Designing a minibinder for a dioxygenase ferredoxin subunit

How can a small protein grip a surface where greasy side chains lie beside acidic loops? Covering the first means displacing water, which is costly for nearby charges left without partners. That is the problem posed by this site on the ferredoxin subunit of a probable 3-phenylpropionate dioxygenase. Every structure and outcome here is computed, and none is measured.

Target: MSETWTFVCADGELLPSEMKTVWDEVTATPIVVFNFDGHFYALEDRCSHEDYELSPGTFDGATGSIECVLHGARFDVRDGRALCAPAYGPVTKFPVKFQHGGVWTRDDRG

Starting binder: GYRIIDVTVPVGGRPRLKRRAERKLKFIIQQYARRIPVENFLLASFKLGENEINLYEDEISGNLVVQLAIVPGSPEEERVYELIREVKRVVEAQ

Here is the predicted structure of the unmutated complex.
């Protein structure tokens, strides 16, 4: 498992209803991080249905959902679960921590 | 018109290396440009102002190619050249 955390942003830099992508160098994984109502969540930047990035889609900061541009699949940013039919598998969730005045994440699968 | 620059990423014949490179290239390009809908043969397409960046696979070699279509004099032109340098660093790492 990777123990190296990737810096996302300084405290206050990523505002509510905003998202930002980062790259985990250890696992070669793109990660998208969301600020949902002051809480930070990280998902793999990949739609579970297709090998397409999730981040080009629309983040709805009011409901905490991200919509993939390809099929309109929606996922809960808090845990990656699919929100609509047809049923898709979930998007992988990654951990977030707050340290040294910033937000950090990592792909903890490998 | 356009000034076209192609950057070839020599990953043909190595599927795992190609997948890693493709993901890294998409990530890098997205730091500069907005993803847009693609035509059939493109892996991804992006806009940076008036400029366009396309990612595709060369059918013969299997290599990845980043094509940058630059509008000379556009406000974002220098940003495209910055992106070219970043893409070339991915190539050097192969």

The 94-residue binder meets the target through its first helix and the following loop. Each candidate carries substitutions in the binder and is compared with the best design so far.

Problem: Relative to the starting design, is Lys26Arg predicted to bind tighter or looser?

Solution: Much tighter. In the first helix, Lys26 merely rests against target Glu53, whereas Arg26 forms salt bridges with target Asp51 and Glu53. Arginine's broad guanidinium group probably spans these acids better. Binder Gln30 also shifts its hydrogen bond from target Ser55 to Glu53. Arg26 is carried forward.

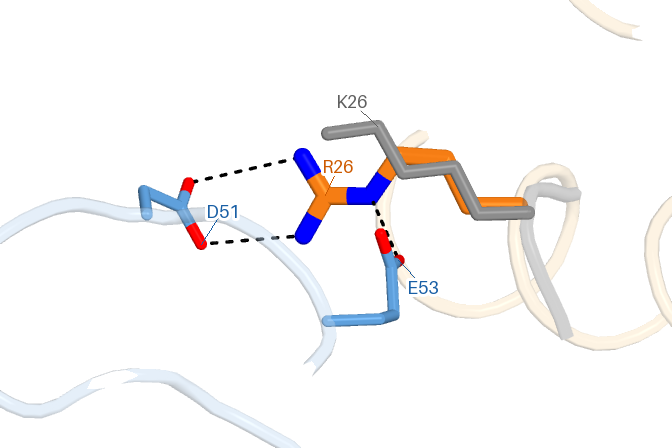
Lys26Arg beside target Asp51 and Glu53, with the old side chain gray, the new one orange and target residues blue. Only one of the repeated predictions is pictured each time, with dashes for its possible hydrogen bonds; the text goes by what most predictions agree on, which may be fewer bonds.

Problem: Does predicted binding get worse or better with Arg26Leu and Gln30Glu?

Solution: Much worse, most likely, and no reliable pose emerges. Leucine cannot make Arg26's salt bridges, and glutamate puts an acid where Gln30 bonded to target Glu53. Either could be responsible.

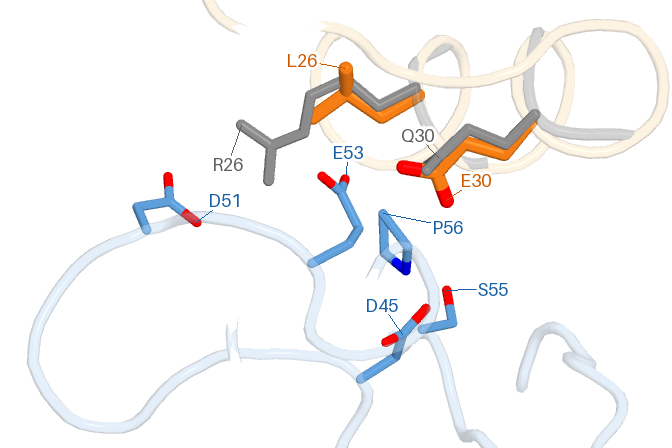
Arg26Leu and Gln30Glu, overlaid on the earlier pose, near target Asp51, Glu53 and Ser55.

Problem: Should a candidate with Lys24Leu, Phe27Leu, Gln31Asn and Arg35Ala bind worse than the best design so far?

Solution: Yes, far worse by prediction, with its placement uncertain. The original residues reach widely across the target: Lys24 pairs with Glu25, Phe27 covers Thr21, Val22 and Trp23, Gln31 bonds to Thr21, and Arg35 pairs with Glu53. No single loss can be blamed.

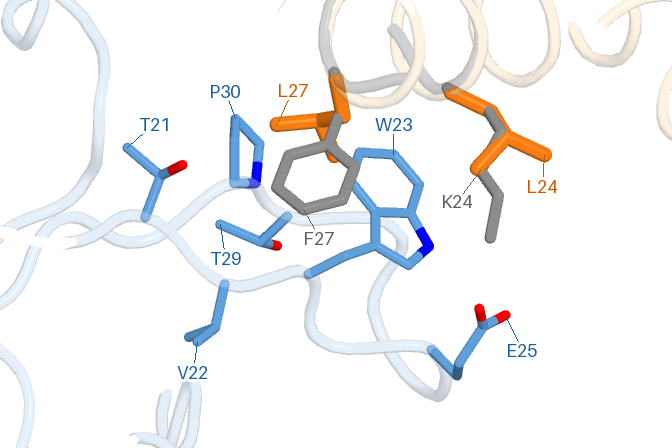
Phe27Leu and Lys24Leu, overlaid on the earlier pose, near target Thr21, Val22, Trp23 and Glu25.

Problem: Weaker or stronger in the model: the binder with Gln30Glu alone?

Solution: Much weaker, with no dependable pose. Glutamine's amide can donate a hydrogen bond to target Glu53. Glutamate has nearly the same shape, but cannot donate and presumably repels that acid.

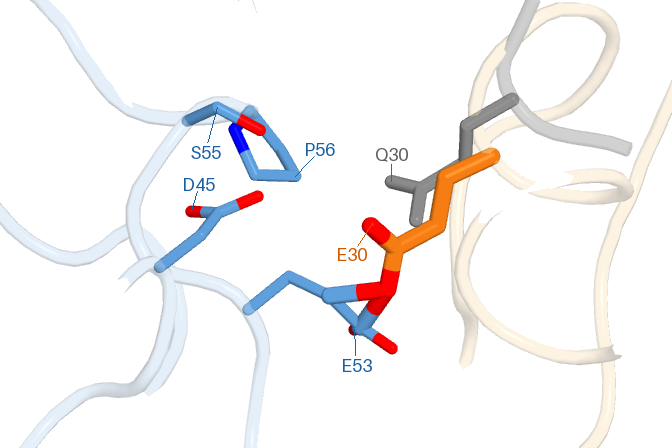
Gln30Glu near target Asp45, Glu53, Ser55 and Pro56.

Problem: Does the candidate with Asp6Asn, Arg23Met, Lys24Arg and Ile60Glu lose predicted affinity?

Solution: No, it gains. Met23 gives up arginine's hydrogen bond to the backbone of target Ala28, but lies against target Pro30 as well as Trp23, a plausible fit for a flexible nonpolar chain. Arg24 keeps lysine's contacts, and binder positions 6 and 60 make no lasting ones. Binder Arg19 now pairs with target Asp51, though it also nears the like charge of target Arg46. The credit cannot be divided, and all four substitutions are kept.

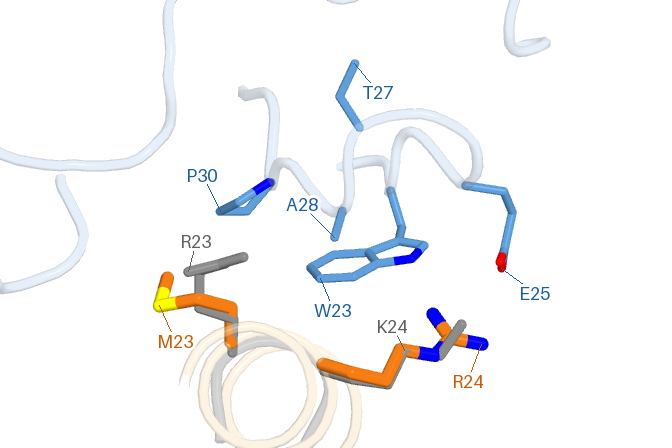
Arg23Met and Lys24Arg near target Trp23, Glu25, Ala28 and Pro30.

Problem: Is predicted binding better after Phe27Gln, or not?

Solution: It is far worse, and the model cannot settle on a pose. Phe27, in the first helix, lies across target Thr21, Val22 and Trp23. A smaller, polar amide probably cannot replace that broad aromatic surface.

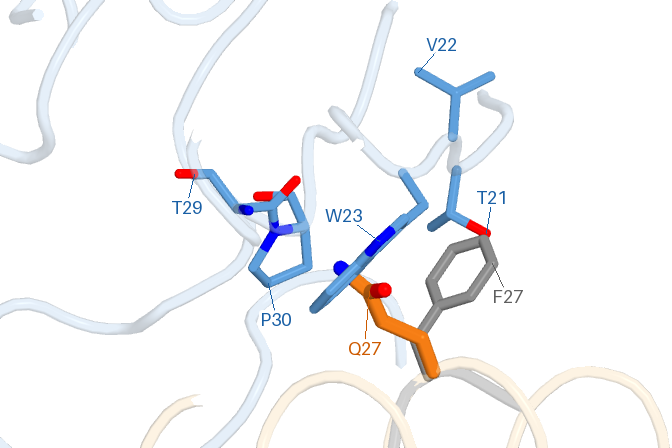
Phe27Gln, overlaid on the earlier pose, near target Thr21, Val22 and Trp23.

Problem: Is the candidate with Arg24Lys and Arg35Glu expected to be a tighter or a looser binder?

Solution: Much looser, with no trustworthy pose. Lys24 served in earlier designs, so suspicion falls on the binder's loop. There Arg35 lies along target Tyr52 and Pro56 and pairs with Glu53, which glutamate would likely repel.

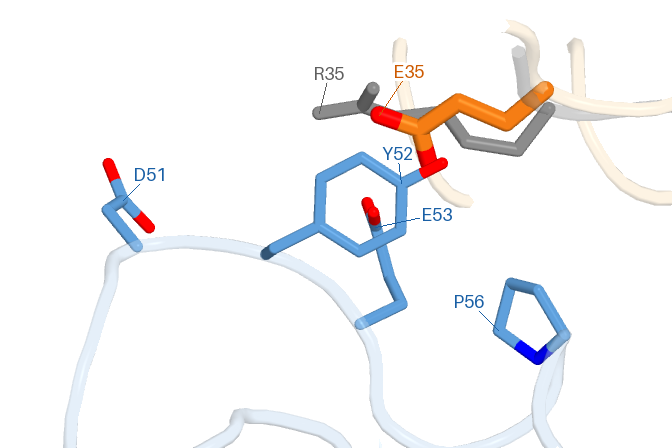
Arg35Glu, overlaid on the earlier pose, near target Tyr52, Glu53 and Pro56.

Problem: Does modelled binding get worse or better with Arg3Glu and Phe41Leu?

Solution: Better, most likely. Binder position 3 is in the first strand and position 41 in a loop. Neither touches the target steadily before or after, so the contacts do not explain the gain. Both substitutions are carried forward.

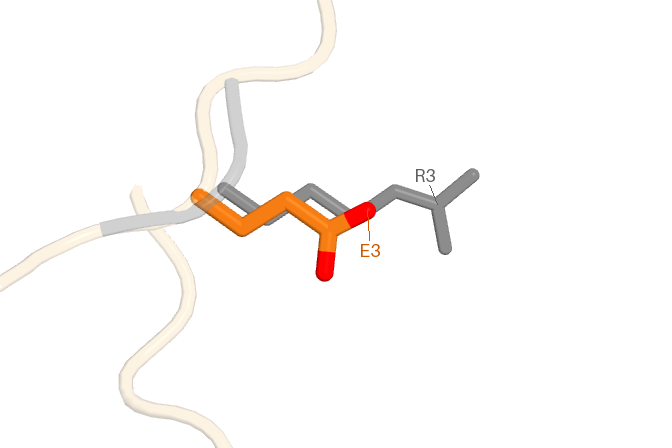
Arg3Glu, with no target residue close enough to be drawn.

Problem: Should Arg24Ile, Arg26Lys, Gln31Leu and Arg35His together bind worse than the best design so far?

Solution: Yes, the prediction is far worse, and the pose is unresolved. The binder's arginines paired with target Glu25, Asp51 and Glu53, and of their replacements only lysine is reliably charged. Leucine also cannot make Gln31's hydrogen bond to target Thr21.

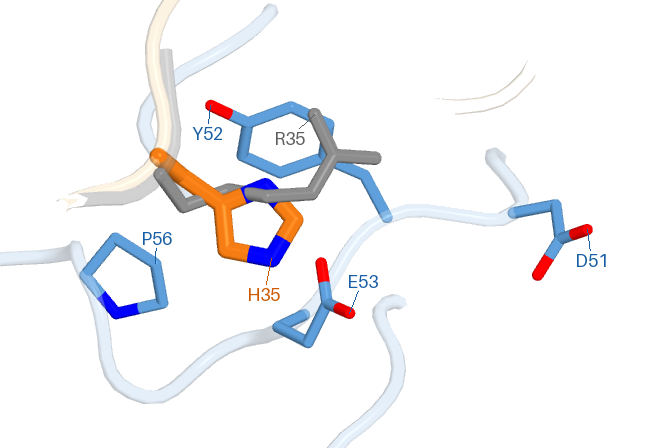
Arg35His, overlaid on the earlier pose, near target Tyr52, Glu53 and Pro56.

Problem: Weaker or stronger by prediction: the binder with Glu22Met and Phe27Met?

Solution: Much weaker, without a credible pose. Removing binder Glu22 might relieve repulsion from target Asp51, but methionine lacks the flat ring that Phe27 sets against target Trp23. Losing that ring is the likelier cause, though it is not isolated here.

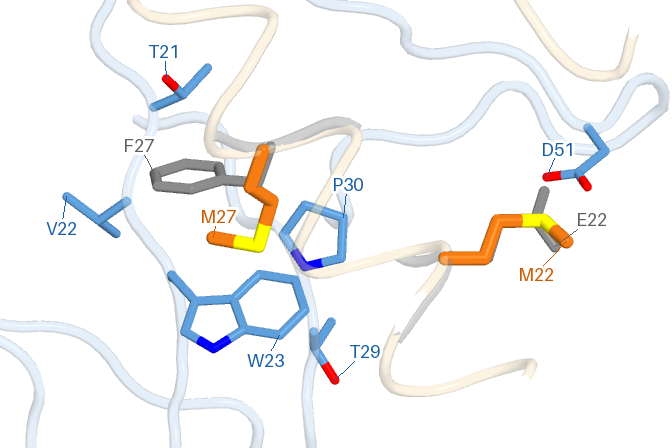
Phe27Met and Glu22Met, overlaid on the earlier pose, near target Val22, Trp23 and Asp51.

Problem: Does the candidate with Gln30Lys and Gln31Arg lose modelled affinity?

Solution: Yes, a great deal, and its position becomes uncertain. In the best design so far, these helix glutamines hydrogen-bond to target Ser55 and Thr21 respectively. Longer, charged chains may not fit those partners, even with acids nearby.

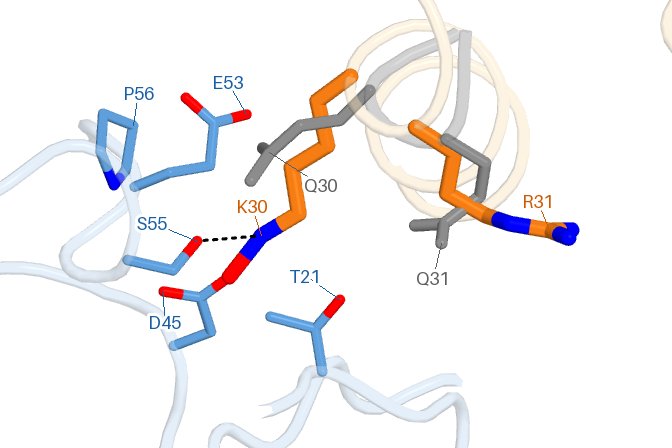
Gln30Lys and Gln31Arg near target Thr21, Glu53 and Ser55.

Problem: Is binding expected to be better after Gln30Asn and Ile36Leu, or not?

Solution: Not better; it is worse. The shorter Asn30 bonds to target Glu53 instead of Ser55. In the binder's loop, Leu36 makes a backbone hydrogen bond to target Tyr52, which isoleucine only grazed. However, binder Arg26 loses its hydrogen bond to the backbone of target Asp51, which may outweigh the new contact.

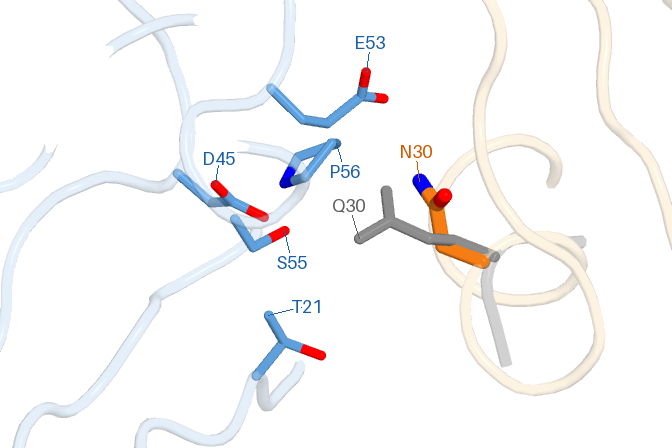
Gln30Asn near target Glu53, Ser55 and Pro56.

Problem: With Glu22His, Arg24His, Gln30Tyr and Arg35Trp, is the predicted binding tighter or looser?

Solution: Much looser. Tyr30 leans on target Glu53 and Pro56, while Trp35 bonds to target Tyr52 and touches Val69. His22 makes no lasting contact. The salt bridges from binder positions 24 and 35 disappear, and binder Arg26 lets go of target Asp51. The added rings apparently cannot repay the lost charge pairs.

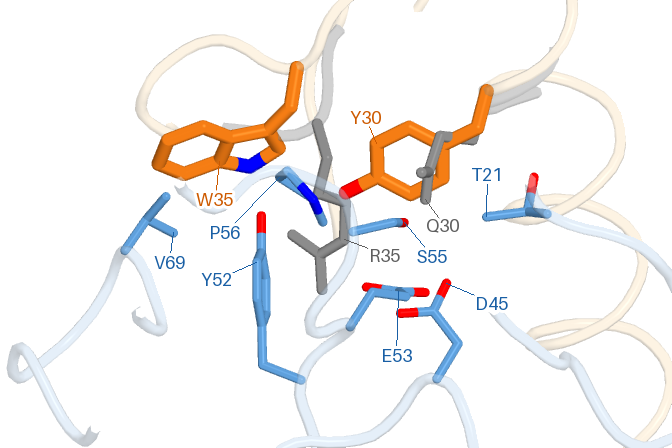
Arg35Trp and Gln30Tyr near target Tyr52, Glu53, Pro56 and Val69.

Problem: Does computed binding get worse or better with Arg19Ala, Gln31Val, Arg35Glu and Ile36Tyr?

Solution: Much worse, most likely, with no clear binding arrangement. The side chains that paired with target Asp51 and Glu53 from binder positions 19 and 35 are gone, and valine cannot replace Gln31's bond to target Thr21. Tyr36's own effect is unknown.

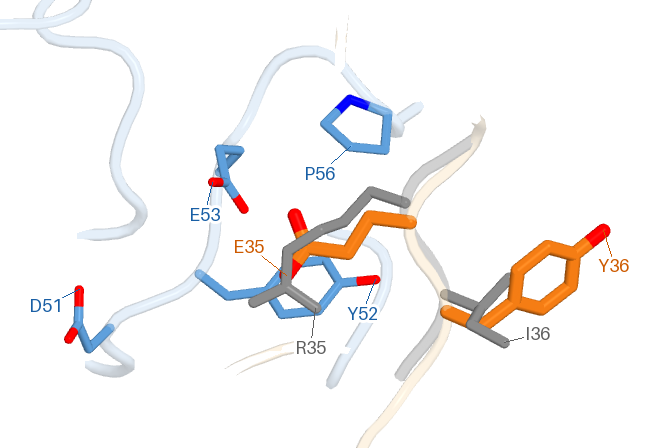
Arg35Glu and Ile36Tyr, overlaid on the earlier pose, near target Tyr52, Glu53 and Pro56.

Problem: Should a candidate with Arg20Lys, Glu22Tyr, Gln30Asp and Arg35Lys bind worse than the best design so far?

Solution: Yes, it is predicted to be far worse, and its pose is doubtful. The lysines preserve charge where Arg20 touched target Ala28 and Arg35 paired with target Glu53. Asp30, however, brings an acid near Glu53, as Glu30 did. That may suffice, leaving the other substitutions hard to judge.

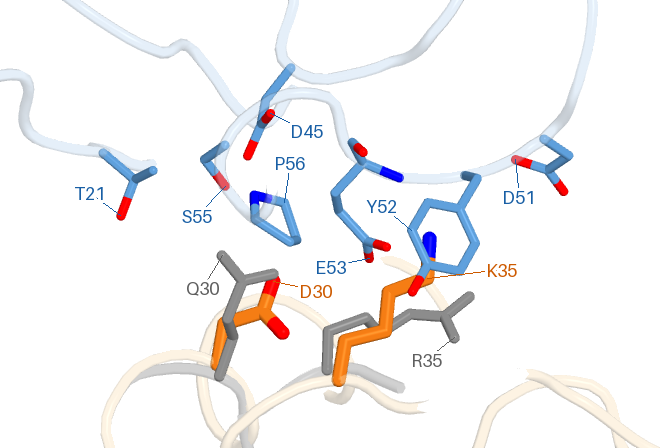
Arg35Lys and Gln30Asp, overlaid on the earlier pose, near target Tyr52, Glu53 and Ser55.

Problem: Weaker or stronger in the model: the binder with Glu3Lys, Arg24Lys, Phe46Tyr and Arg89Glu?

Solution: Neither; it is about the same. Like arginine, Lys24 rests on target Trp23 and pairs with Glu25, so either long, positive chain seems adequate. The other substituted positions make no steady target contact, and binder Arg35 slips off target Pro56. These substitutions are not kept.

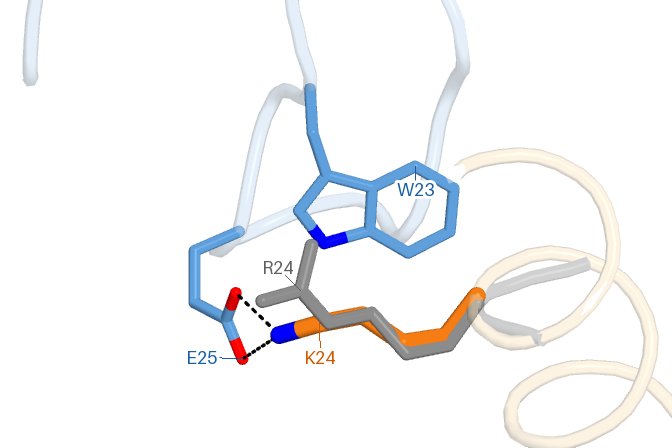
Arg24Lys beside target Trp23 and Glu25.

Problem: Does the Arg26Asn candidate lose predicted affinity?

Solution: Yes, the loss is large. Asn26 hydrogen-bonds to target Glu53, but arginine's salt bridges and its bond to the backbone of target Asp51 are gone. Binder Gln30 also releases target Ser55. A short, neutral amide seems unable to serve both acids.

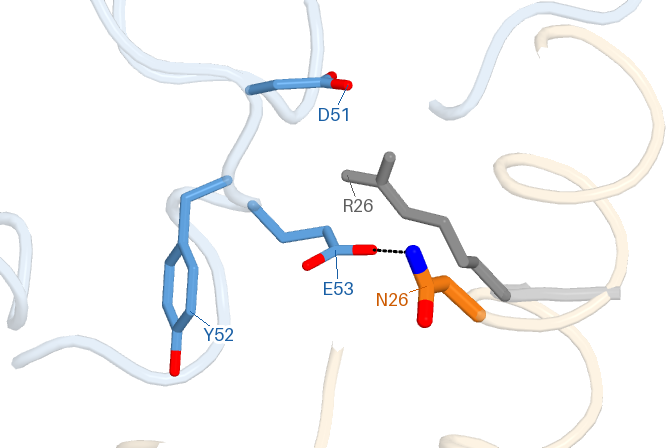
Arg26Asn near target Asp51, Tyr52 and Glu53.

Problem: Is modelled binding better after Arg26Lys, or not?

Solution: It is far worse. Lys26 only rests against target Glu53, as it did at the start, and forms no salt bridge. Since the charge is unchanged, the guanidinium's shape and spread of hydrogen-bond donors probably make the difference.

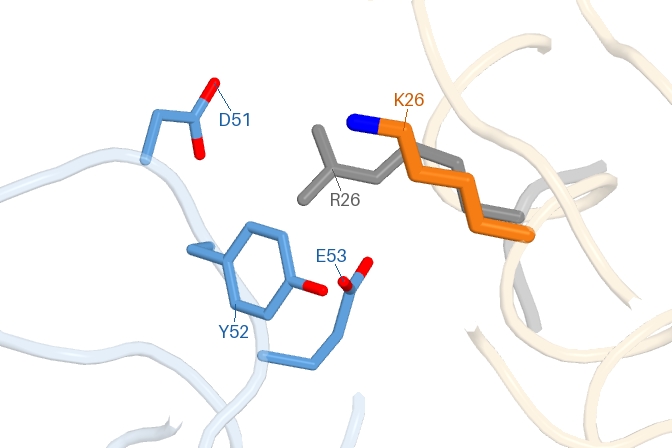
Arg26Lys near target Asp51, Tyr52 and Glu53.

Problem: Relative to the best design so far, is Arg26Gln predicted to bind tighter or looser?

Solution: Much looser, and the model finds no convincing pose. Glutamine reaches farther than asparagine, but likewise lacks the charge to pair with target Asp51 and Glu53.

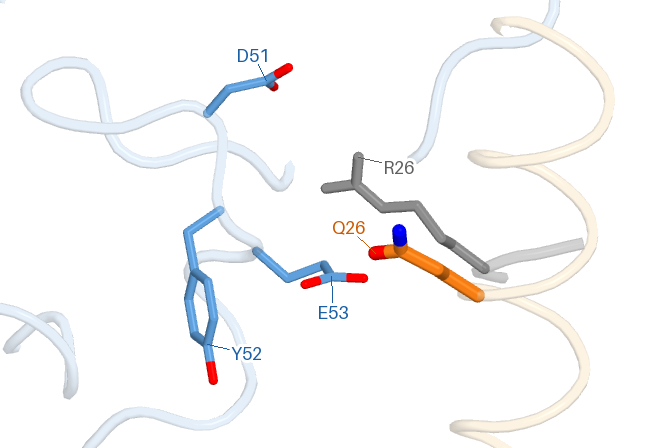
Arg26Gln, overlaid on the earlier pose, near target Asp51, Tyr52 and Glu53.

The best design overall carries Arg3Glu, Asp6Asn, Arg23Met, Lys24Arg, Lys26Arg, Phe41Leu and Ile60Glu. It is predicted to bind far better than the start, with a confidently modelled interface.

Final binder: GYEIINVTVPVGGRPRLKRRAEMRLRFIIQQYARRIPVENLLLASFKLGENEINLYEDEESGNLVVQLAIVPGSPEEERVYELIREVKRVVEAQ

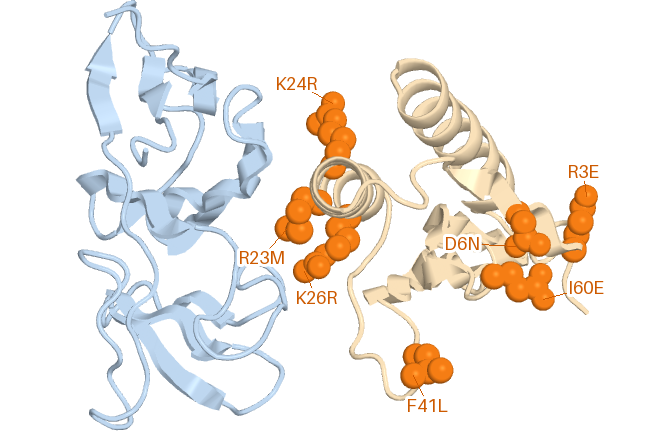
The whole final complex, with the target pale blue, the binder pale orange and side chains that differ from the start as orange spheres.

What does this target want? The predictions most clearly favor arginine at binder position 26, bridging target Asp51 and Glu53, and phenylalanine at 27, covering target Thr21, Val22 and Trp23. At 30 they favor glutamine, a neutral hydrogen-bonding partner for target Ser55 or Glu53.

Other preferences rest on grouped substitutions and are less certain. They are arginine at binder position 35 for target Tyr52, Glu53 and Pro56, glutamine at 31 for target Thr21, arginine or lysine at 24 for target Glu25, and arginine at 19 for target Asp51. Methionine at 23 appears to suit target Trp23 and Pro30.

The predictions argue against acids at binder positions 30 and 35, losing the ring at 27, and trading salt bridges for aromatic bulk. They also discourage replacing Arg26, even with lysine.